Designing an antibody Fv against a BolA family protein

Target, a BolA family protein: MTIDDQIKDNIRQAIPDAQIEVAGNGRHFSITVISSEFEGKRPLAKQQLVYSAIAPLMAGLDAPVHAVDSLKTLTPSS

Starting Fv, numbered sequentially along each chain: VH: QVQLKQSGPGLVQPSQSLSITCTVSGFSLTKYWVHWVRQSPGKGLEWLGVIDEGGGTKYNTPFTSRLSINKDNSKSQVFFKMNSLQSNDTAIYYCARPDLFPQTYLAYWGQGTLVTVSA VL: DILLTQSPVILSVSPGERVSFSCRASQSISSNLHWYQQRTNGSPRLLIKYASTLESGIPSRFSGSGSGTDFTLSINSVESEDIADYYCQQYYTDPMTFGAGTKLELK

Predicted starting complex, target first:
């Protein structure tokens, strides 16, 4: 199972209807999440929902996810 | 309130060891990394190393042979020890804490510990 | 190691003027650049994270921009309390590195 797949799985577990795109380069990732769950949330709250889901992949100095260089949290109608 | 309080300043003779204790409050060492950075006239701000939430460590290459960072989670203390100090190790030493995700910038800093190595 | 080059070394401005600080990375670090203020006898204080995100509690006169290798910190109307040294920092990859700093002084 790739790190991209693990990121998608973790996010989908927290946000079941999410459409998720992940692009990785080394330990850096760009993530786009599209979900109606984001409607009405402030930008920080949307980001926290995604970061909480992938937190296990960011634990420790050698974690497979060092940083998320781009995080887009979008609604489907936008 | 997040605080990082460092043990007091030191006058160190050449070739002796430096020990600094960083006592933290308002957060858990089981969740946050703690970085160590020093500041000197010659090299400015210089990263020394980091201890992660699980006790893993990384050290900047020039310091790997003489630096150790440890912690006691139950006492909320991080211990910095550097051996074989020379005059160019005279600096202000800081412990600092990042934010939780990602842990790559230093949101909170200790007050600093002035360490003078006599010439 | 990723080298961060700050320019100029010293900025001398009058109160109320706009000022900009430059930081250039020796390789692309995307938006992984952070800015700090350090007043005389103080610890560094985080101002801007990820190039453009203002830290909570920092006055809105501070802003940041840039991506890749070229980054800018701006103060849109300098106040006397802004007299300090300013540093950029990255931890895109090991080791964490800092720029050499830019000193802001008022005339």

All structures here are computed, and each verdict on binding is a prediction drawn from those models rather than a measurement.

1. What does heavy-chain P102V, in CDR-H3, do to the starting design? Prediction: It is expected to reduce affinity sharply, and the starting design remains the parent sequence, the one each new variant is built from and compared with. The proline only grazes target Y51, M58 and H66, yet the valine variant has no reliable binding pose. Proline restricts the backbone, so it may matter more for shaping the loop than for touching the target.

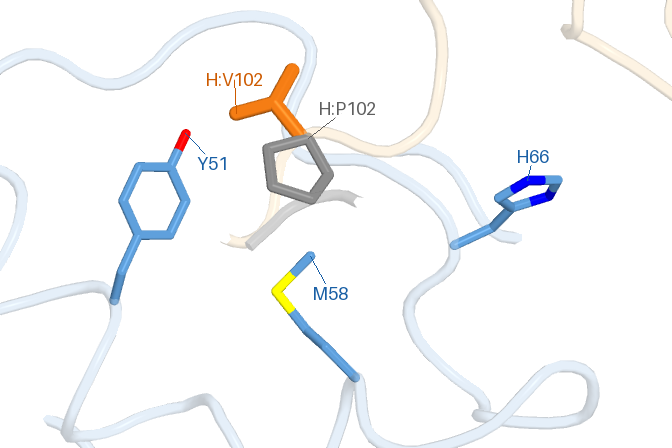
Heavy-chain P102V near target Y51, M58 and H66, with the old side chain gray, the new one orange and the target's residues blue. These views use one predicted model apiece and draw its polar contacts as dashes; the description keeps to bonds found in a majority of the models.

2. How does light-chain Y92S, in CDR-L3, fare? Prediction: The variant is predicted to bind far worse and is dropped. The tyrosine rests against H28, on a target strand, and hydrogen-bonds to it through its own backbone. With serine, the complex cannot be modeled with confidence. Serine retains the backbone groups but offers little surface, which suggests that the ring is important.

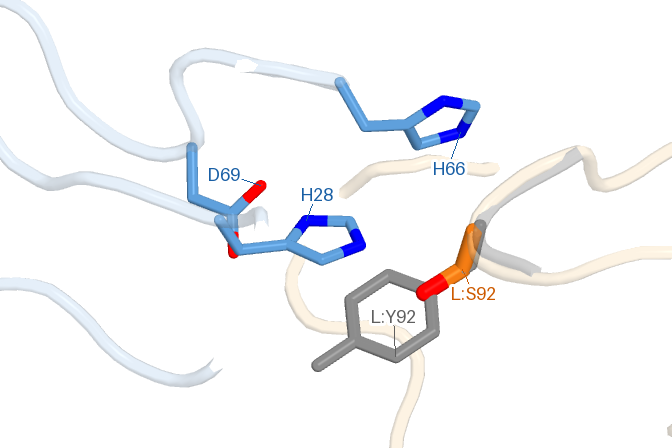
Light-chain Y92S, laid onto the parent's pose, with target H28, H66 and D69.

3. What follows from heavy-chain W33L, in CDR-H1? Prediction: Predicted affinity falls steeply, so tryptophan stays. Its indole lies against the target loop at G60 and L61, whereas the leucine variant yields no trustworthy pose. Glycine leaves the target backbone exposed, and a broad, flat ring probably covers it in a way that a smaller, branched side chain cannot.

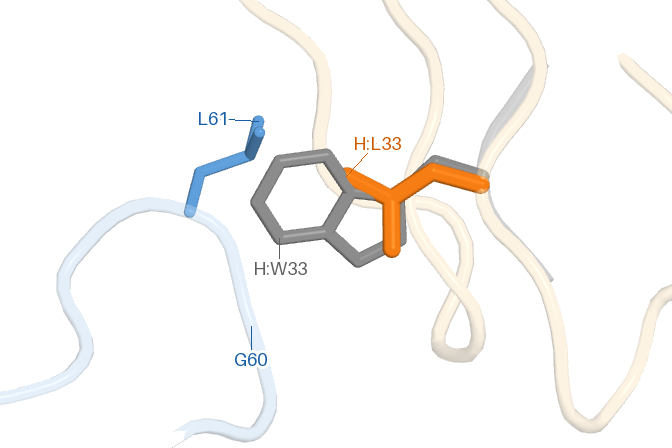
Heavy-chain W33L beside target G60 and L61.

4. What is the effect of heavy-chain F101Y, in CDR-H3? Prediction: The mutation is predicted to strengthen binding, and this variant becomes the parent sequence. Phenylalanine sits against Y51, A55 and M58 on a target helix. Tyrosine keeps A55 and M58 and reaches A59, while heavy-chain P102 now settles against target Y51. No hydrogen bond to the target appears for the added hydroxyl, so the gain may come from a better fit of the loop along this largely nonpolar patch.

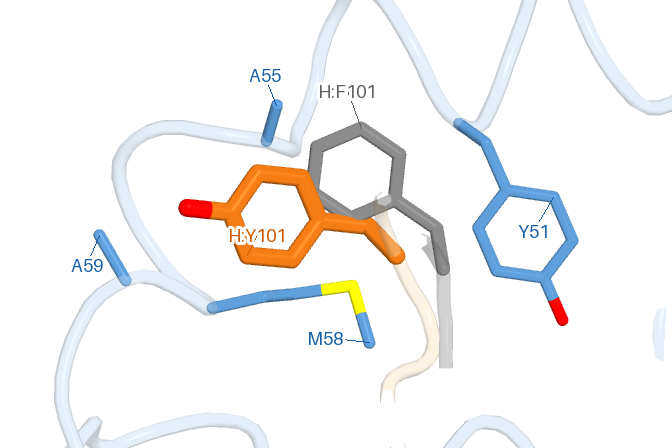
Heavy-chain F101Y with target Y51, A55, M58 and A59.

5. How does heavy-chain G56L/K58Y/Y101M, spanning CDR-H2 and CDR-H3, compare with the parent sequence? Prediction: It is expected to be strongly deleterious, and none of the mutations is kept. In the parent, heavy-chain G56 brushes target L61, heavy-chain K58 contacts L61 and forms a salt bridge with target D62, and heavy-chain Y101 covers target A55, M58 and A59. The variant has no dependable pose. Losing the charge, losing the ring or adding bulk at the glycine could each contribute.

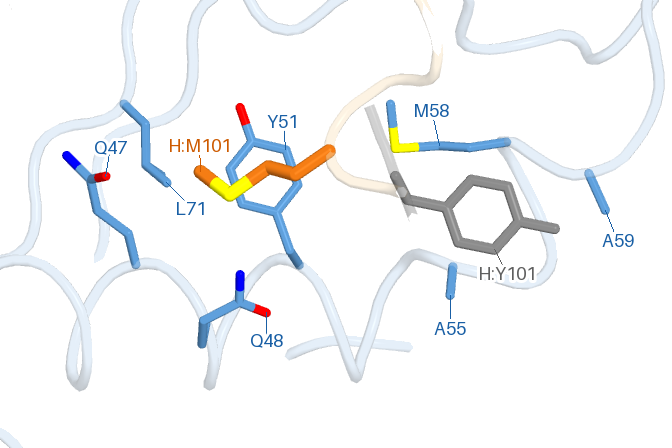
Heavy-chain Y101M, laid onto the parent's pose, with target residues including Y51, A55, M58 and A59.

6. What happens with light-chain Y92F? Prediction: It is predicted to weaken binding, and the parent sequence is unchanged. Phenylalanine preserves both the contact with target H28 and the backbone hydrogen bond to it, and heavy-chain P102 even gains a contact with target A67. The chemical difference is just the missing hydroxyl, and the contacts do not explain the decline.

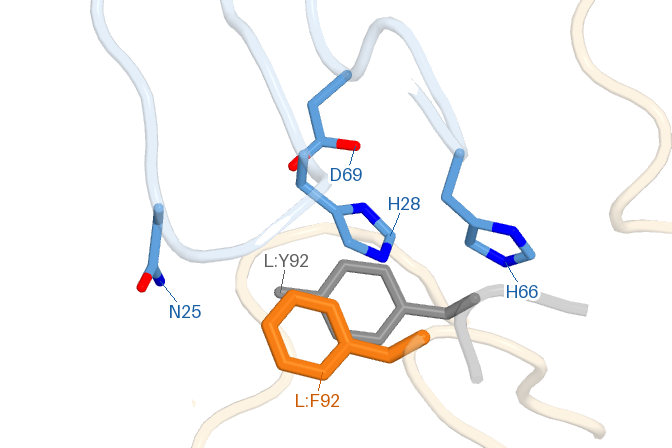
Light-chain Y92F with target N25, H28, H66 and D69.

7. What does heavy-chain P102S do? Prediction: This variant is predicted to bind worse and is set aside. In the current parent the proline leans on target Y51; with serine, no convincing pose emerges. Neither nonpolar valine nor small, polar serine stands in for proline, which fits the idea that its rigid ring holds CDR-H3 in a useful shape.

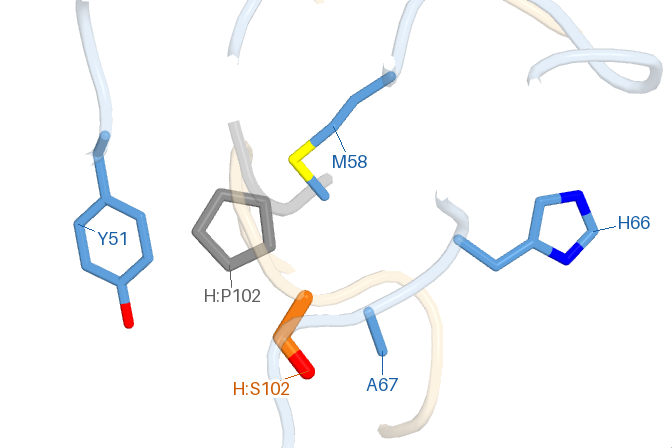
Heavy-chain P102S near target Y51, M58, H66 and A67.

8. What comes of combining heavy-chain G56N/T57R with light-chain Y92I? Prediction: Predicted affinity falls a long way, and the combination is discarded. Heavy-chain G56 and T57, in CDR-H2, only skim target L61, while light-chain Y92 lies against target H28. The variant cannot be placed reliably on the target. Removing the aromatic ring is a plausible cause, given Y92S, but the heavy-chain mutations may share the responsibility.

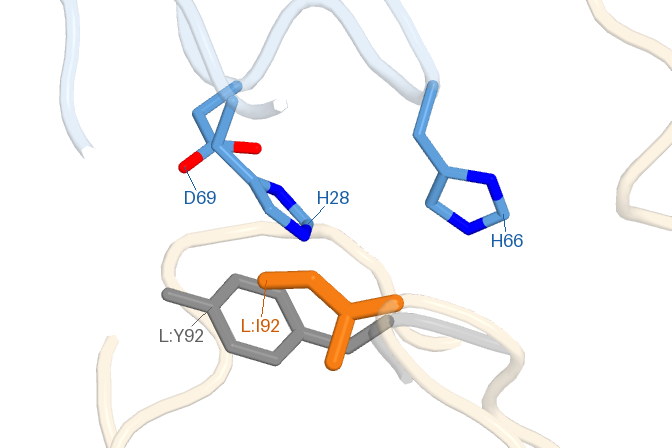
Light-chain Y92I, laid onto the parent's pose, with target H28, H66 and D69.

9. How does light-chain Y91R, in CDR-L3, affect binding? Prediction: It is expected to reduce affinity, so tyrosine is retained. Arginine keeps the backbone hydrogen bond to target H66 but loses the tyrosine's close fit against that histidine. Light-chain Y92 gains a backbone hydrogen bond to H66, while heavy-chain K58 loses both its salt bridge with target D62 and its proximity to the like-charged target R27. The lost ring contact and ion pair seem to outweigh the gains.

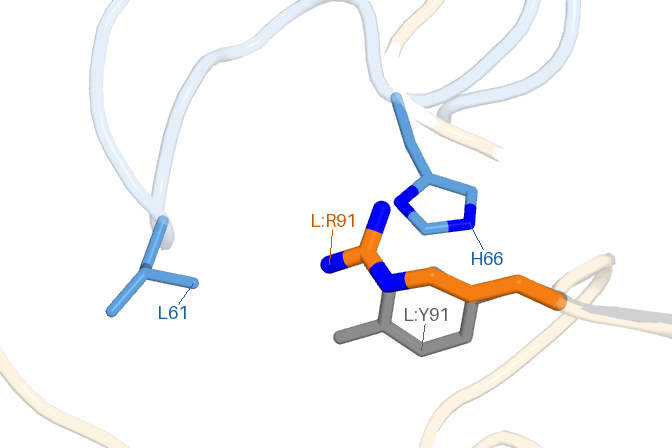
Light-chain Y91R with target L61 and H66.

10. What is the outcome of heavy-chain G56D? Prediction: The mutation is predicted to be roughly neutral and is not carried forward. Aspartate, like glycine, makes only glancing contact with target L61. Elsewhere, heavy-chain D52 loses its contact with target G60, and heavy-chain K58 is no longer close to target R27. The position appears to lie at the rim, with room for a small charged side chain but no target partner for it.

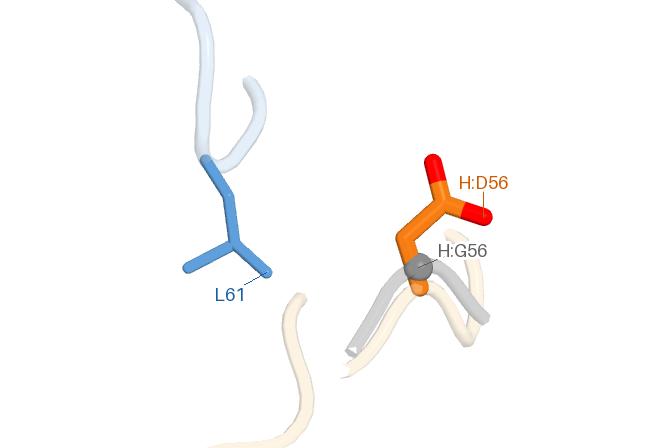
Heavy-chain G56D near target L61.

11. What does light-chain S30R, in CDR-L1, bring? Prediction: It is predicted to weaken binding, and serine stays. The serine touches target D69; arginine forms a salt bridge with D69 and reaches target N25, and heavy-chain K58 again parts from target R27. These changes look favorable and do not account for the result. Possibly the ion pair fails to repay the cost of ordering a long side chain and stripping water from it.

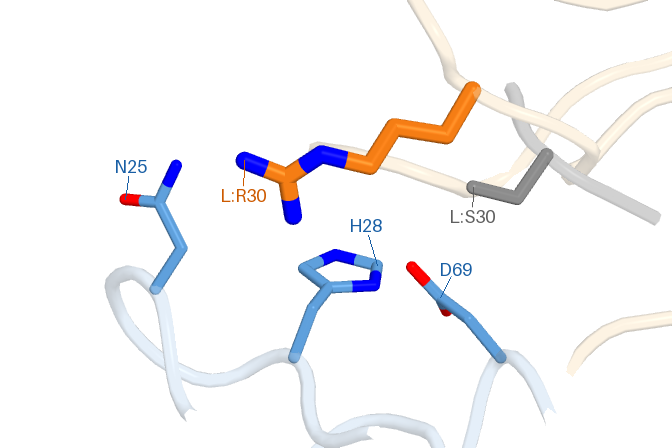
Light-chain S30R with target N25, H28 and D69.

12. How does heavy-chain Q103R, in CDR-H3, fare? Prediction: Predicted affinity rises, and the variant becomes the parent sequence, now carrying heavy-chain F101Y/Q103R. Glutamine has no consistent contact with the target, whereas arginine hydrogen-bonds to the backbone of target M58, at the end of a helix. Carbonyls at a helix end often lack partners and suit a long, positively charged donor. That probably more than offsets the contact lost between heavy-chain E53 and target A59.

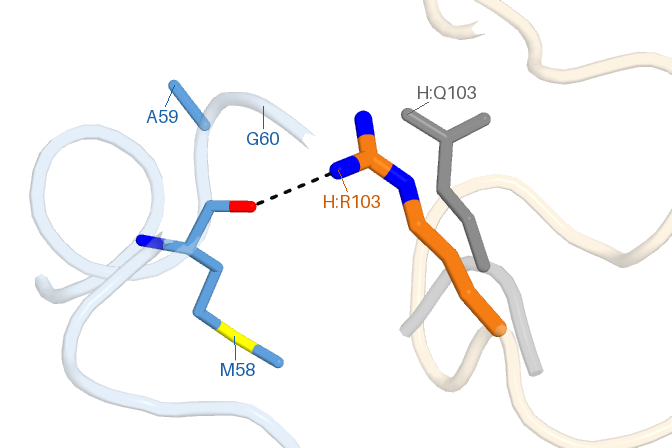
Heavy-chain Q103R with target M58, A59 and G60.

13. What results from heavy-chain V50P/D52Y/T57Q, all in CDR-H2? Prediction: The variant is predicted to bind much worse and goes no further. In the parent, these residues gather around target L61: V50 presses against it, T57 grazes it, and D52 hydrogen-bonds to its backbone while touching both it and target G60. The variant gives no credible pose. Proline may distort the strand and tyrosine may crowd the target loop, but their effects cannot be separated.

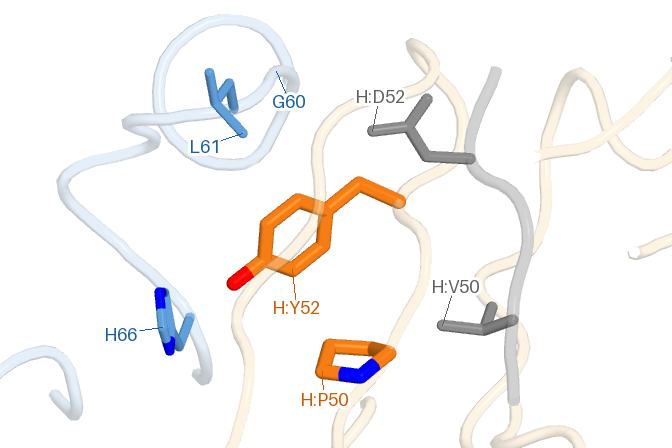
Heavy-chain V50P and D52Y with target G60, L61 and H66.

14. What is the effect of light-chain Y92Q? Prediction: It is expected to reduce affinity greatly and is not adopted. Glutamine still touches target H28 and keeps the backbone hydrogen bond, but the surrounding interface shifts. Heavy-chain W33 trades target G60 for H66, and heavy-chain Y101 loses target A55. Light-chain N32 moves its hydrogen bond from target D69 to H28, and light-chain Y50 bonds to D69 instead. A flexible amide may seat the binder less well than a ring, although the contacts alone do not explain so large a drop.

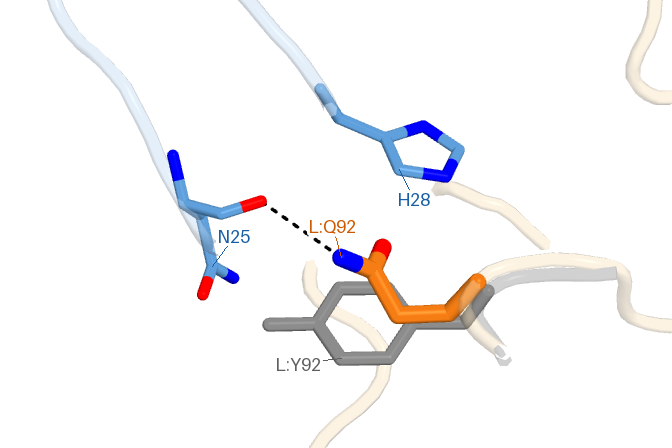
Light-chain Y92Q with target N25 and H28, the parent binder laid onto the variant's pose.

15. What happens with heavy-chain D52L? Prediction: A large fall in predicted affinity follows, so aspartate remains. It fits against target G60 and L61 and hydrogen-bonds to the L61 backbone; the leucine variant has no well-defined pose. Leucine is similar in shape, but its side chain cannot accept a hydrogen bond. Despite the nonpolar target side chain nearby, this spot seems to need a polar partner for the backbone.

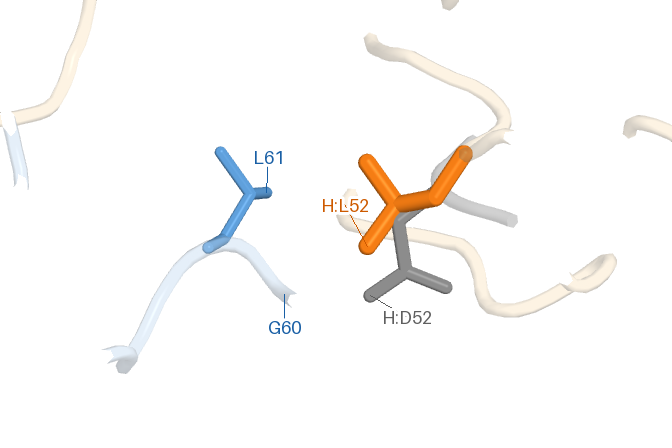
Heavy-chain D52L beside target G60 and L61.

16. How does heavy-chain K31I together with light-chain Y92F/M96L compare with the parent sequence? Prediction: The combination is expected to enhance affinity, and all three mutations are kept. Heavy-chain position 31, in CDR-H1, and light-chain position 96, in CDR-L3, make no lasting target contact before or after. Light-chain F92 keeps the tyrosine's interactions with target H28 and also touches target N25. Light-chain N32 adds a hydrogen bond to H28, light-chain Y50 now touches and hydrogen-bonds to target D69, and heavy-chain Y101 loses target A55. Y92F alone was predicted to be deleterious in an earlier parent, so its effect may depend on context, and no single mutation can take the credit.

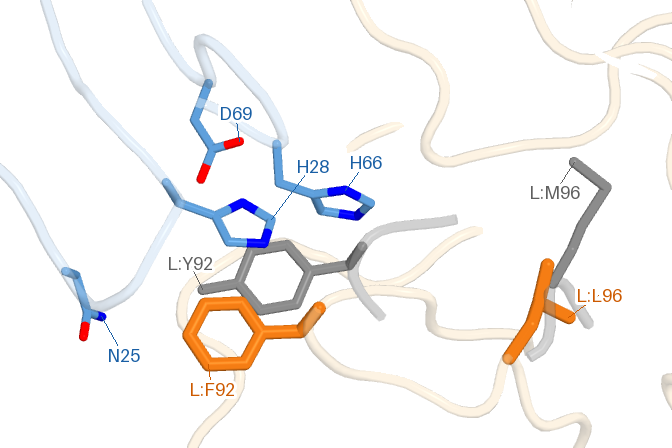
Light-chain Y92F and M96L with target N25, H28, H66 and D69.

The best design overall is variant 16, which carries heavy-chain K31I/F101Y/Q103R and light-chain Y92F/M96L. Its interface is modeled with confidence, and it is predicted to bind far better than the starting design.

Final sequence: VH: QVQLKQSGPGLVQPSQSLSITCTVSGFSLTIYWVHWVRQSPGKGLEWLGVIDEGGGTKYNTPFTSRLSINKDNSKSQVFFKMNSLQSNDTAIYYCARPDLYPRTYLAYWGQGTLVTVSA VL: DILLTQSPVILSVSPGERVSFSCRASQSISSNLHWYQQRTNGSPRLLIKYASTLESGIPSRFSGSGSGTDFTLSINSVESEDIADYYCQQYFTDPLTFGAGTKLELK

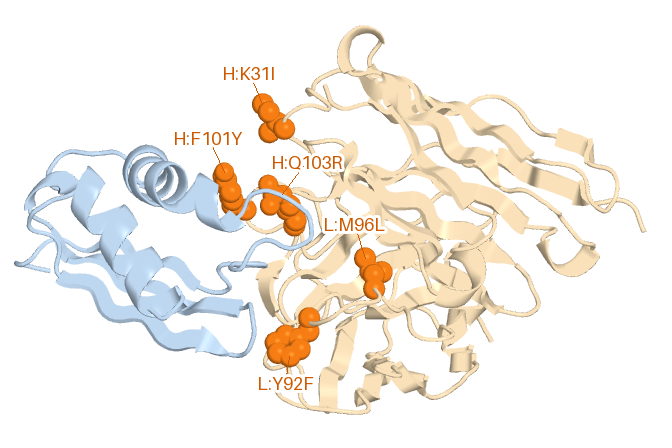
The whole final complex, with the target pale blue, the binder pale orange and the side chains that differ from the start as orange spheres.

For the target's G60–D62 loop, the predictions favor a broad aromatic at heavy-chain W33 and a small hydrogen-bond acceptor at heavy-chain D52. Heavy-chain V50 adds nonpolar contact with target L61, heavy-chain E53 bonds to the backbone of target G60, and heavy-chain K58 pairs with target D62, though these were not tested individually. Along the target helix bearing Y51 and M58, the models prefer tyrosine at heavy-chain 101, proline at 102, and arginine at 103 to reach the M58 backbone.

On the light chain, the predictions favor aromatic rings against the target's histidines: Y91 at H66, and tyrosine or, in the final context, phenylalanine at position 92 against H28. Light-chain N32 and Y50 supply uncharged hydrogen-bond partners for target D69.

The predictions argue against replacing these rings with nonaromatic side chains, giving up heavy-chain P102, or putting a nonpolar residue at heavy-chain 52. They also disfavor arginine at light-chain 30, even though it forms a salt bridge with target D69.